Client: The target is a PhiE125 gp8 family phage protein from Sphingomonadales. Its site is mostly helical, with exposed hydrophobic side chains bordered by polar and charged ones.

Target sequence: MIALDAAPLTAVGIAEARAWLRIDGEEEDGLLAGLIRSASALCEQFIGQALLVRLVSETLPGSGGWQRLGQRPVRSIAGIDGLPAEGAAFALPVDAYAIDIDADGDGWVRIDRAGIAGRVIVTYEAGMAADWNAVPEPLRQGILRLVAHLYTHRDGPDDGGPPAAVAALWRPYRRMRL

Starting minibinder, 63 residues: QSMEELLEEAERLMRALYELLQQGADPEGLIEAHRRFASRFPDKKFAERLTKNFESFVKAFLQ

The two are predicted to dock like this:
Amino acid sequence: MIALDAAPLTAVGIAEARAWLRIDGEEEDGLLAGLIRSASALCEQFIGQALLVRLVSETLPGSGGWQRLGQRPVRSIAGIDGLPAEGAAFALPVDAYAIDIDADGDGWVRIDRAGIAGRVIVTYEAGMAADWNAVPEPLRQGILRLVAHLYTHRDGPDDGGPPAAVAALWRPYRRMRL
Amino acid sequence: QSMEELLEEAERLMRALYELLQQGADPEGLIEAHRRFASRFPDKKFAERLTKNFESFVKAFLQ
Repeated sequence: MIALDAAPLTAVGIAEARAWLRIDGEEEDGLLAGLIRSASALCEQFIGQALLVRLVSETLPGSGGWQRLGQRPVRSIAGIDGLPAEGAAFALPVDAYAIDIDADGDGWVRIDRAGIAGRVIVTYEAGMAADWNAVPEPLRQGILRLVAHLYTHRDGPDDGGPPAAVAALWRPYRRMRL
Repeated sequence: QSMEELLEEAERLMRALYELLQQGADPEGLIEAHRRFASRFPDKKFAERLTKNFESFVKAFLQ
């Protein structure tokens, strides 16, 4: 199971969405934040990469060989906690595990001490950009187009709308898992 | 249940469905699961748009 610490959406992303949609005032910021979050999540799933840097806690088996972390690109691996059958979670000593971040941005962990814990929690940072403005423009453009699409209640036909054009903007950023 | 809370649940569902899609799950079942969730939104036009949006991205993802 992957547990994400939700970073709040930046005020810049909401302000940009307001400008794009010509919305005055902040009454709908909750809705806009929700739509931006939804469109961003779709973008992340489509391309296989996290956009904004966030702290991730990921539970993995406490044994076996090298295991790949679920989120990418990984920026750093902060540490590993053991989840014992009884008692509190505890930090693993650094000599009980190995870590690696490969050239493709995948994070890897290996637990080197048998029986230390049945499961572990890996805490790491993943994401391609520190803030909204550092997200590549085609990704941001697709997100905003999708937010506008979902926000408006137009009566027109739904026969070739934003999803195809948005997917085309995002496709160059897709990273396939081998 | 507020619109913002429903959108947060929609995000979590969408991520789970895409993980299943990547694992080879049947796209039609995933689209139906998403459609059932979208029906919880009170705005019917929004719910229809959300459903069509997910369906379209599933098709694009599979290309």

Consultant: All structures and binding effects here are computed, not measured. Each candidate is compared with the parent, the best design so far.

Client: Binder Lys45, in helix 3, forms a salt bridge with target Asp155. What does Lys45→Tyr do?

Consultant: It is predicted to diminish binding, so Lys45 stays. Tyrosine only grazes Asp155, and losing the charge pair probably accounts for the cost.

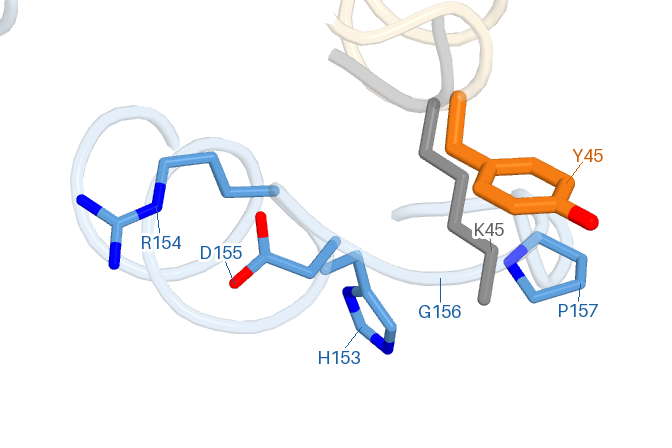
Lys45→Tyr, with the old side chain gray, the new one orange, and target residues including Asp155 blue. Dashes in these pictures mark polar contacts in a single prediction; the description keeps to bonds found in a majority of the models.

Client: Binder Phe57 lies against target Leu42, Phe46, Leu146, Pro163, Val166, Ala167 and Trp170. How about Phe57→Tyr?

Consultant: Predicted affinity is far lower, and no reliable bound arrangement emerges. Burying a hydroxyl in this hydrophobic pocket is probably costly.

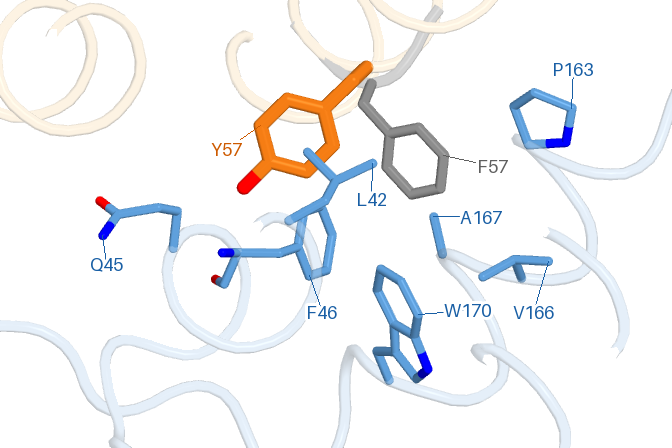
Phe57→Tyr laid onto the parent's pose, near target Leu42, Phe46 and Trp170.

Client: And Leu7→Ala, where binder helix 1 rests on target Gly34 and Leu35?

Consultant: This candidate is expected to be a much weaker binder. Its placement is uncertain, but alanine is probably too short to cover the surface that glycine leaves open.

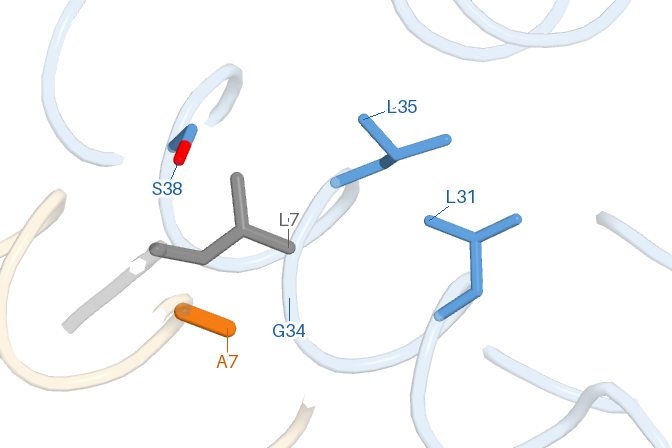
Leu7→Ala beside target Gly34 and Leu35.

Client: Binder Glu11 touches target Arg37 and Ala41. What about Glu11→Tyr?

Consultant: It is predicted to diminish binding sharply. There is no dependable model of the complex, so crowding by the ring is only a possibility.

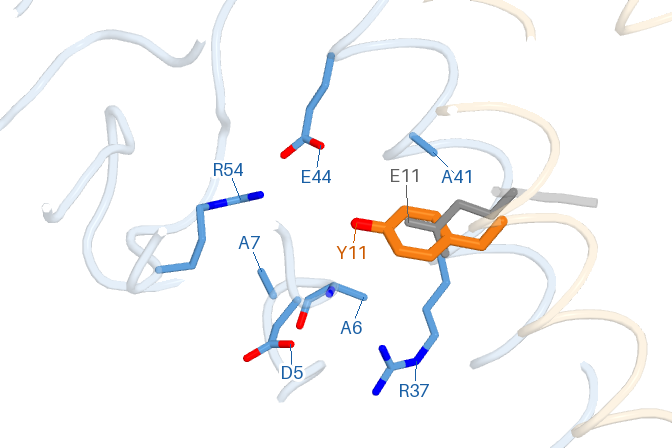
Glu11→Tyr near target Arg37, Ala41 and Glu44.

Client: Binder Met14 meets target Ala41, Leu42 and Gln45. How does Met14→Ile fare?

Consultant: It is predicted to boost binding, and this candidate becomes the parent. Isoleucine sits against target Ser38, Ala41 and Leu42. Elsewhere, binder Glu11 gains a salt bridge with target Arg37, and binder Leu50 reaches target Leu150. The compact, less flexible side chain may seat the helices better.

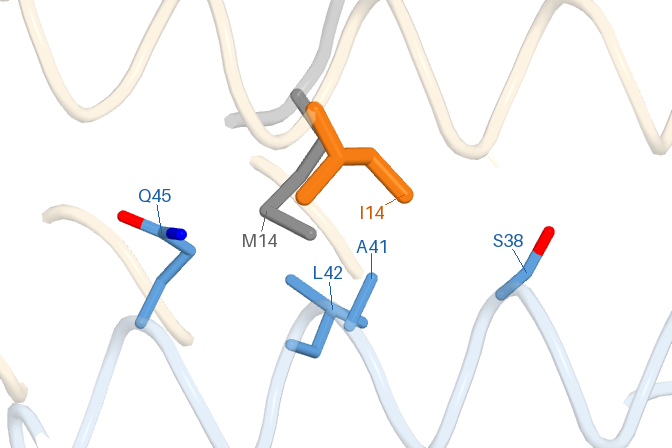
Met14→Ile among target Ser38, Ala41, Leu42 and Gln45.

Client: Binder Leu7 covers target Gly34 and Leu35, with a backbone hydrogen bond to target Ser38. What does Leu7→Val do?

Consultant: Predicted affinity is much lower. Valine keeps the same partners, so the contacts do not explain the loss. Taken with alanine, it suggests that leucine's reach matters.

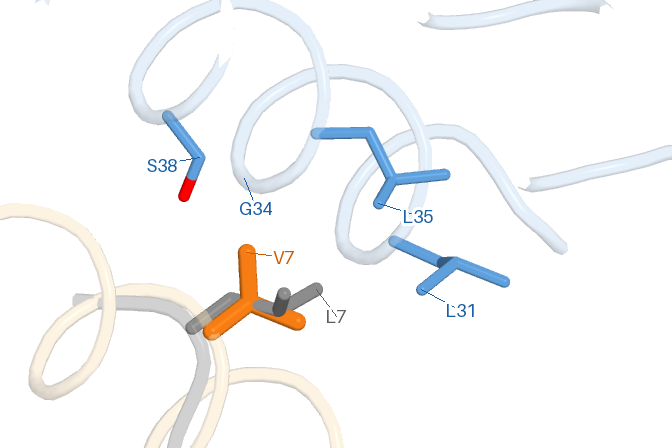
Leu7→Val beside target Gly34, Leu35 and Ser38.

Client: Binder Gln23 has no lasting contact with the target. What about Gln23→Asp?

Consultant: Predicted affinity is about the same, so the parent stays. Aspartate also finds no partner, which probably explains the tolerance, although binder Arg49 gains a hydrogen bond to the backbone of target Arg154.

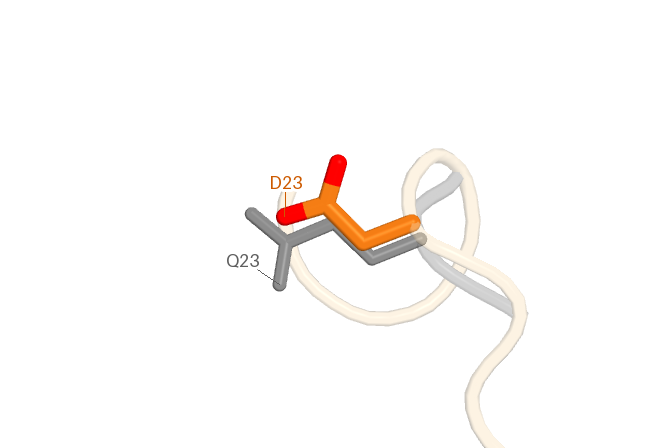
Gln23→Asp, with no target residue close enough to draw.

Client: Binder Glu11 now leans on target Arg37 and pairs with its charge. What does Glu11→Tyr do in this parent?

Consultant: The candidate is expected to be a far weaker binder. Tyrosine contacts target Arg37 and Ala41 without the salt bridge. Binder Arg15 loses target Ala41, while binder Arg49 gains a hydrogen bond to target His149. The bulky ring may disturb its neighbors' fit.

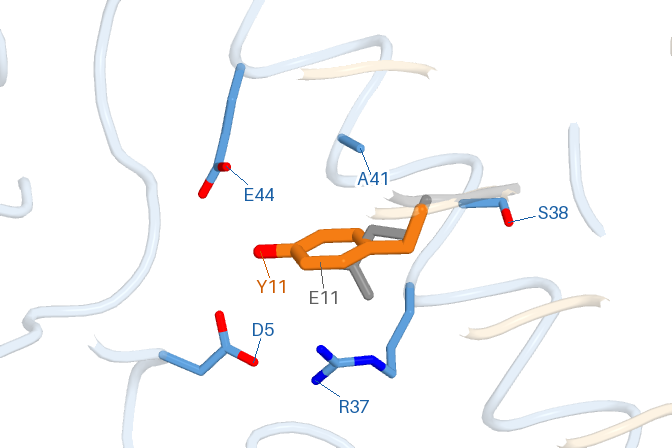
Glu11→Tyr near target Arg37, Ser38 and Ala41.

Client: And Glu11→Gln, at that same contact with target Arg37?

Consultant: Predicted binding hardly changes, and Glu11 stays. Glutamine rests against target Ser38 instead. The salt bridge therefore seems dispensable, pointing to size or shape as tyrosine's problem.

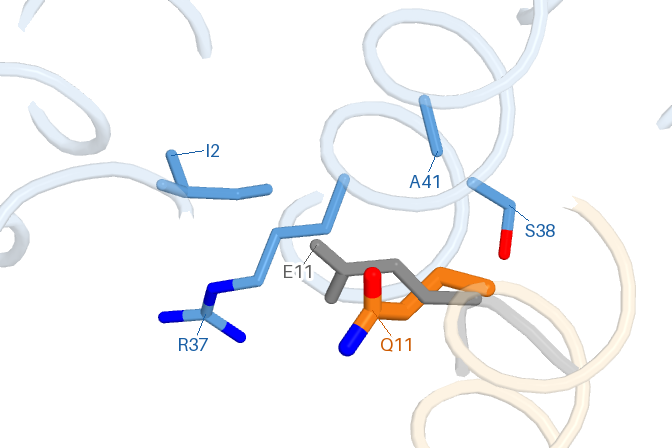
Glu11→Gln near target Arg37 and Ser38.

Client: Binder Lys52 touches target Asp158 and forms a salt bridge with it. How about Lys52→Arg?

Consultant: It is expected to bind about as well, and is not carried forward. Arginine holds no steady contact, so this charge pair probably contributes little.

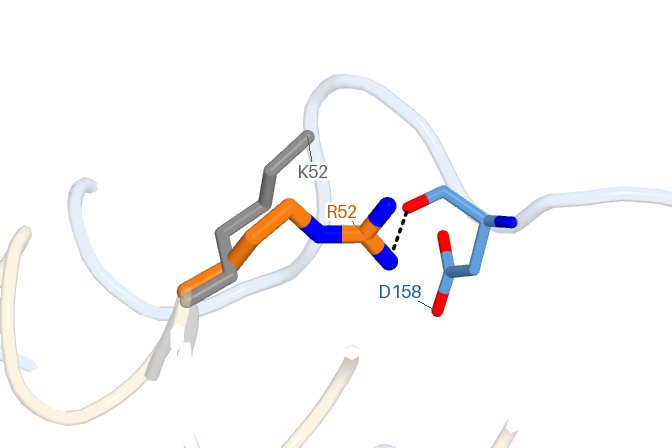
Lys52→Arg beside target Asp158.

Client: Binder Ile14 sits against target Ser38, Ala41 and Leu42. What happens with Ile14→Phe?

Consultant: Predicted affinity is far lower. The binder cannot be placed reliably, perhaps because the ring is too large for the space between the helices.

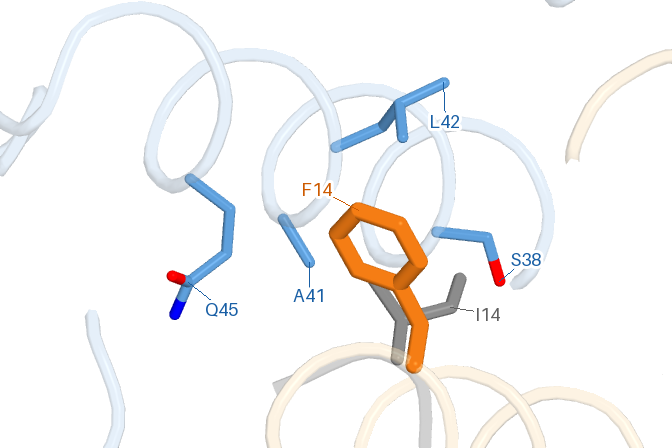
Ile14→Phe among target Ser38, Ala41 and Leu42.

Client: Binder Arg15 contacts target Ala41 and makes a salt bridge with target Glu44. What about Arg15→His?

Consultant: This candidate is expected to be a weaker binder. Histidine keeps Ala41 and hydrogen-bonds to target Gln45, while binder Asp43 and Phe46 pick up target His153. Those gains apparently do not replace the lost salt bridge.

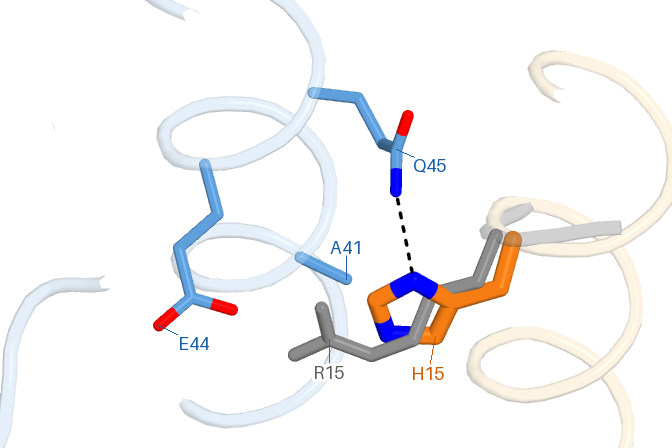
Arg15→His near target Ala41, Glu44 and Gln45.

Client: What does Ile14→Ser do to the binder's contact with target Ser38, Ala41 and Leu42?

Consultant: It is predicted to diminish binding greatly. Serine only brushes Leu42, and binder Phe61 loses target Phe46. A small polar residue probably leaves this space underfilled, whereas phenylalanine may overfill it.

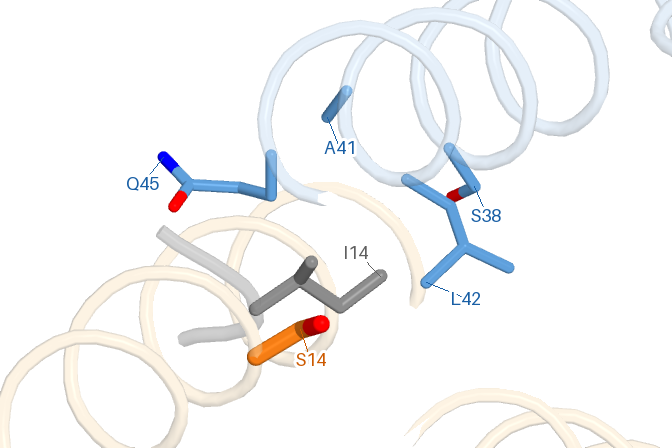
Ile14→Ser among target Ser38, Ala41 and Leu42.

Client: Binder Arg49 lies along target Leu150 and hydrogen-bonds to its backbone. And Arg49→Asn?

Consultant: Predicted affinity is essentially unchanged, so Arg49 stays. Asparagine just skims target Leu150, His153, Arg154 and Asp155, while binder Phe46 gains contact with His153. Either that compensates or arginine's contacts add little.

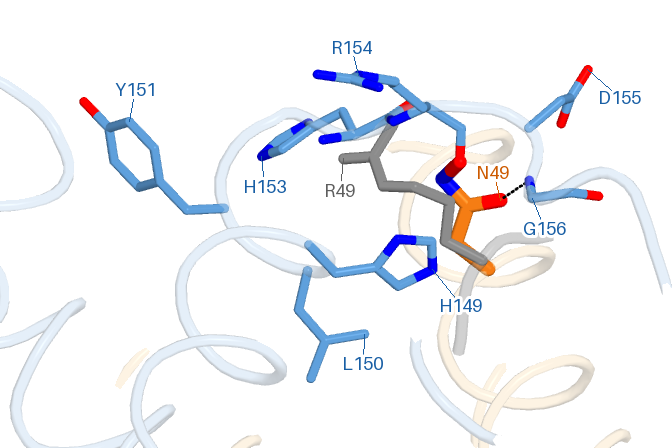
Arg49→Asn near target Leu150, His153, Arg154 and Asp155.

Client: Binder Phe57 still occupies the pocket that includes target Leu42, Phe46 and Trp170. How does Phe57→Tyr fare alongside Ile14?

Consultant: Predicted affinity is again far lower, with no trustworthy pose. The same result in both parents suggests that the pocket itself disfavors the hydroxyl.

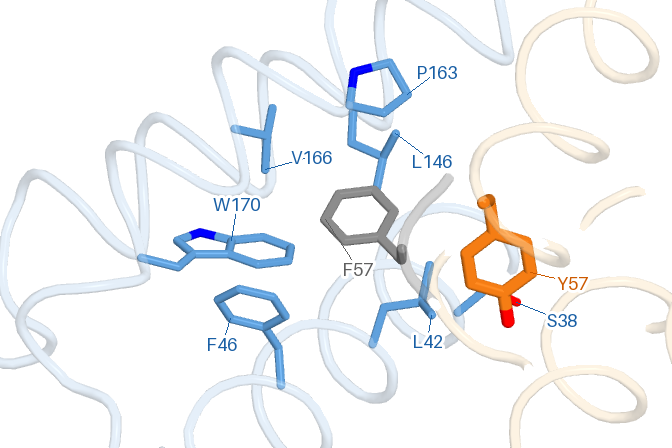
Phe57→Tyr laid onto the parent's pose, near target Leu42, Leu146 and Trp170.

Client: Binder Gln22 only just reaches target Gln45. What does Gln22→Arg do?

Consultant: This candidate is expected to be a stronger binder and becomes the parent. Arginine hydrogen-bonds to Gln45, probably helped by its longer reach. Binder Asp43 also gains a hydrogen bond to target His153, and binder Phe46 settles against that histidine, so the benefit may not be purely local.

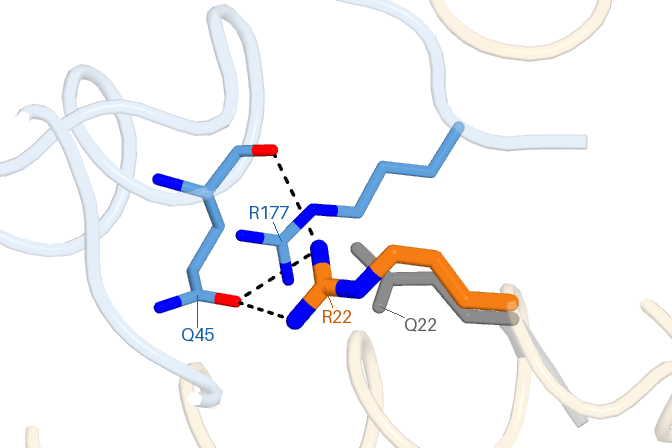
Gln22→Arg near target Gln45 and Arg177.

Client: Binder Asn53 lightly touches target Leu42, Leu146 and Pro163. How about Asn53→Val?

Consultant: Predicted binding stays level, and the parent is kept. Valine fits against Leu146, but binder Tyr18 loses target Leu42 and binder Phe57 loses target Phe46. The gain and losses may cancel.

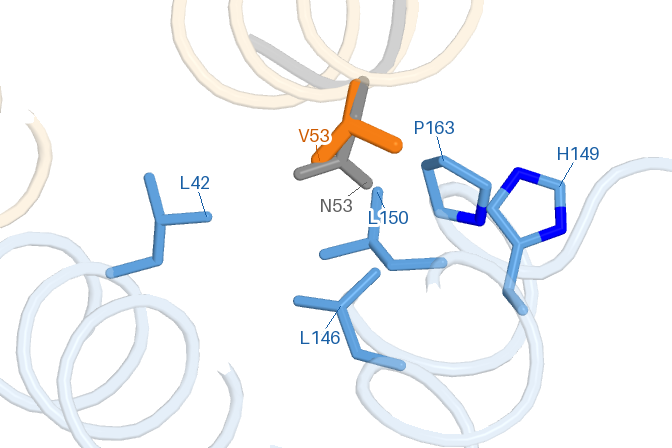
Asn53→Val near target Leu42, Leu146 and Pro163.

Client: In this parent, binder Lys45 merely grazes target His153. What about Lys45→Glu?

Consultant: Predicted affinity is similar, so Lys45 stays. Glutamate also grazes His153. Binder Glu8 gains a salt bridge with target Arg37, binder Arg49 trades packing against target His149 for a hydrogen bond to the target Leu150 backbone, and binder Asp43 and Phe46 lose His153. Lysine's earlier bridge to target Asp155 is already absent here, which may explain why this mutation is tolerated when tyrosine is not.

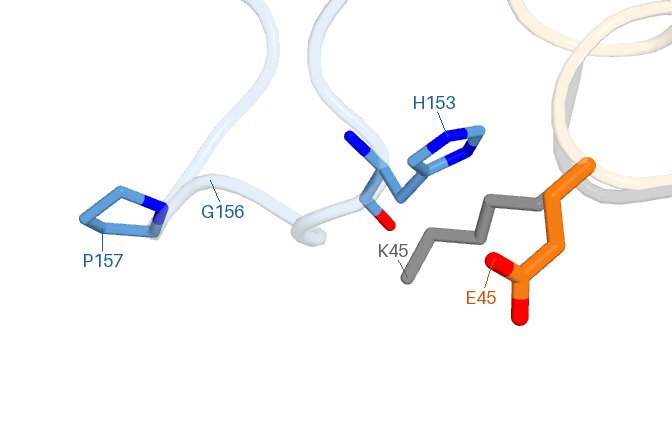
Lys45→Glu near target His153, Gly156 and Pro157.

Client: Which design is best overall?

Consultant: The one carrying Met14→Ile and Gln22→Arg. It is expected to be a much stronger binder than the start, and its interface is modelled with confidence.

Final sequence: QSMEELLEEAERLIRALYELLRQGADPEGLIEAHRRFASRFPDKKFAERLTKNFESFVKAFLQ

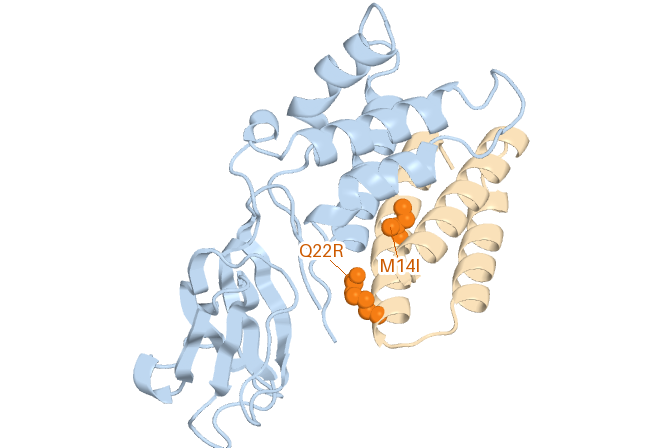
The whole final complex, with the target pale blue, the binder pale orange, and the changed side chains Ile14 and Arg22 as orange spheres.

Client: What does this target want from a binder?

Consultant: The predictions favor closely fitted hydrophobic side chains at three binder positions: Leu7 over target Gly34 and Leu35, Ile14 against target Leu42, and Phe57 in the pocket around target Phe46 and Trp170. Beside these, they favor long polar side chains, with binder Arg15 pairing with target Glu44 and binder Arg22 reaching target Gln45. Glutamate or glutamine suits binder position 11.

Binder positions 23, 49, 52 and 53 tolerate the mutations tried, and lysine at 45 seems useful when it reaches target Asp155. The predictions argue against shortening Leu7, placing tyrosine at 11, putting a bulky ring or a small polar residue at 14, or adding a hydroxyl to Phe57.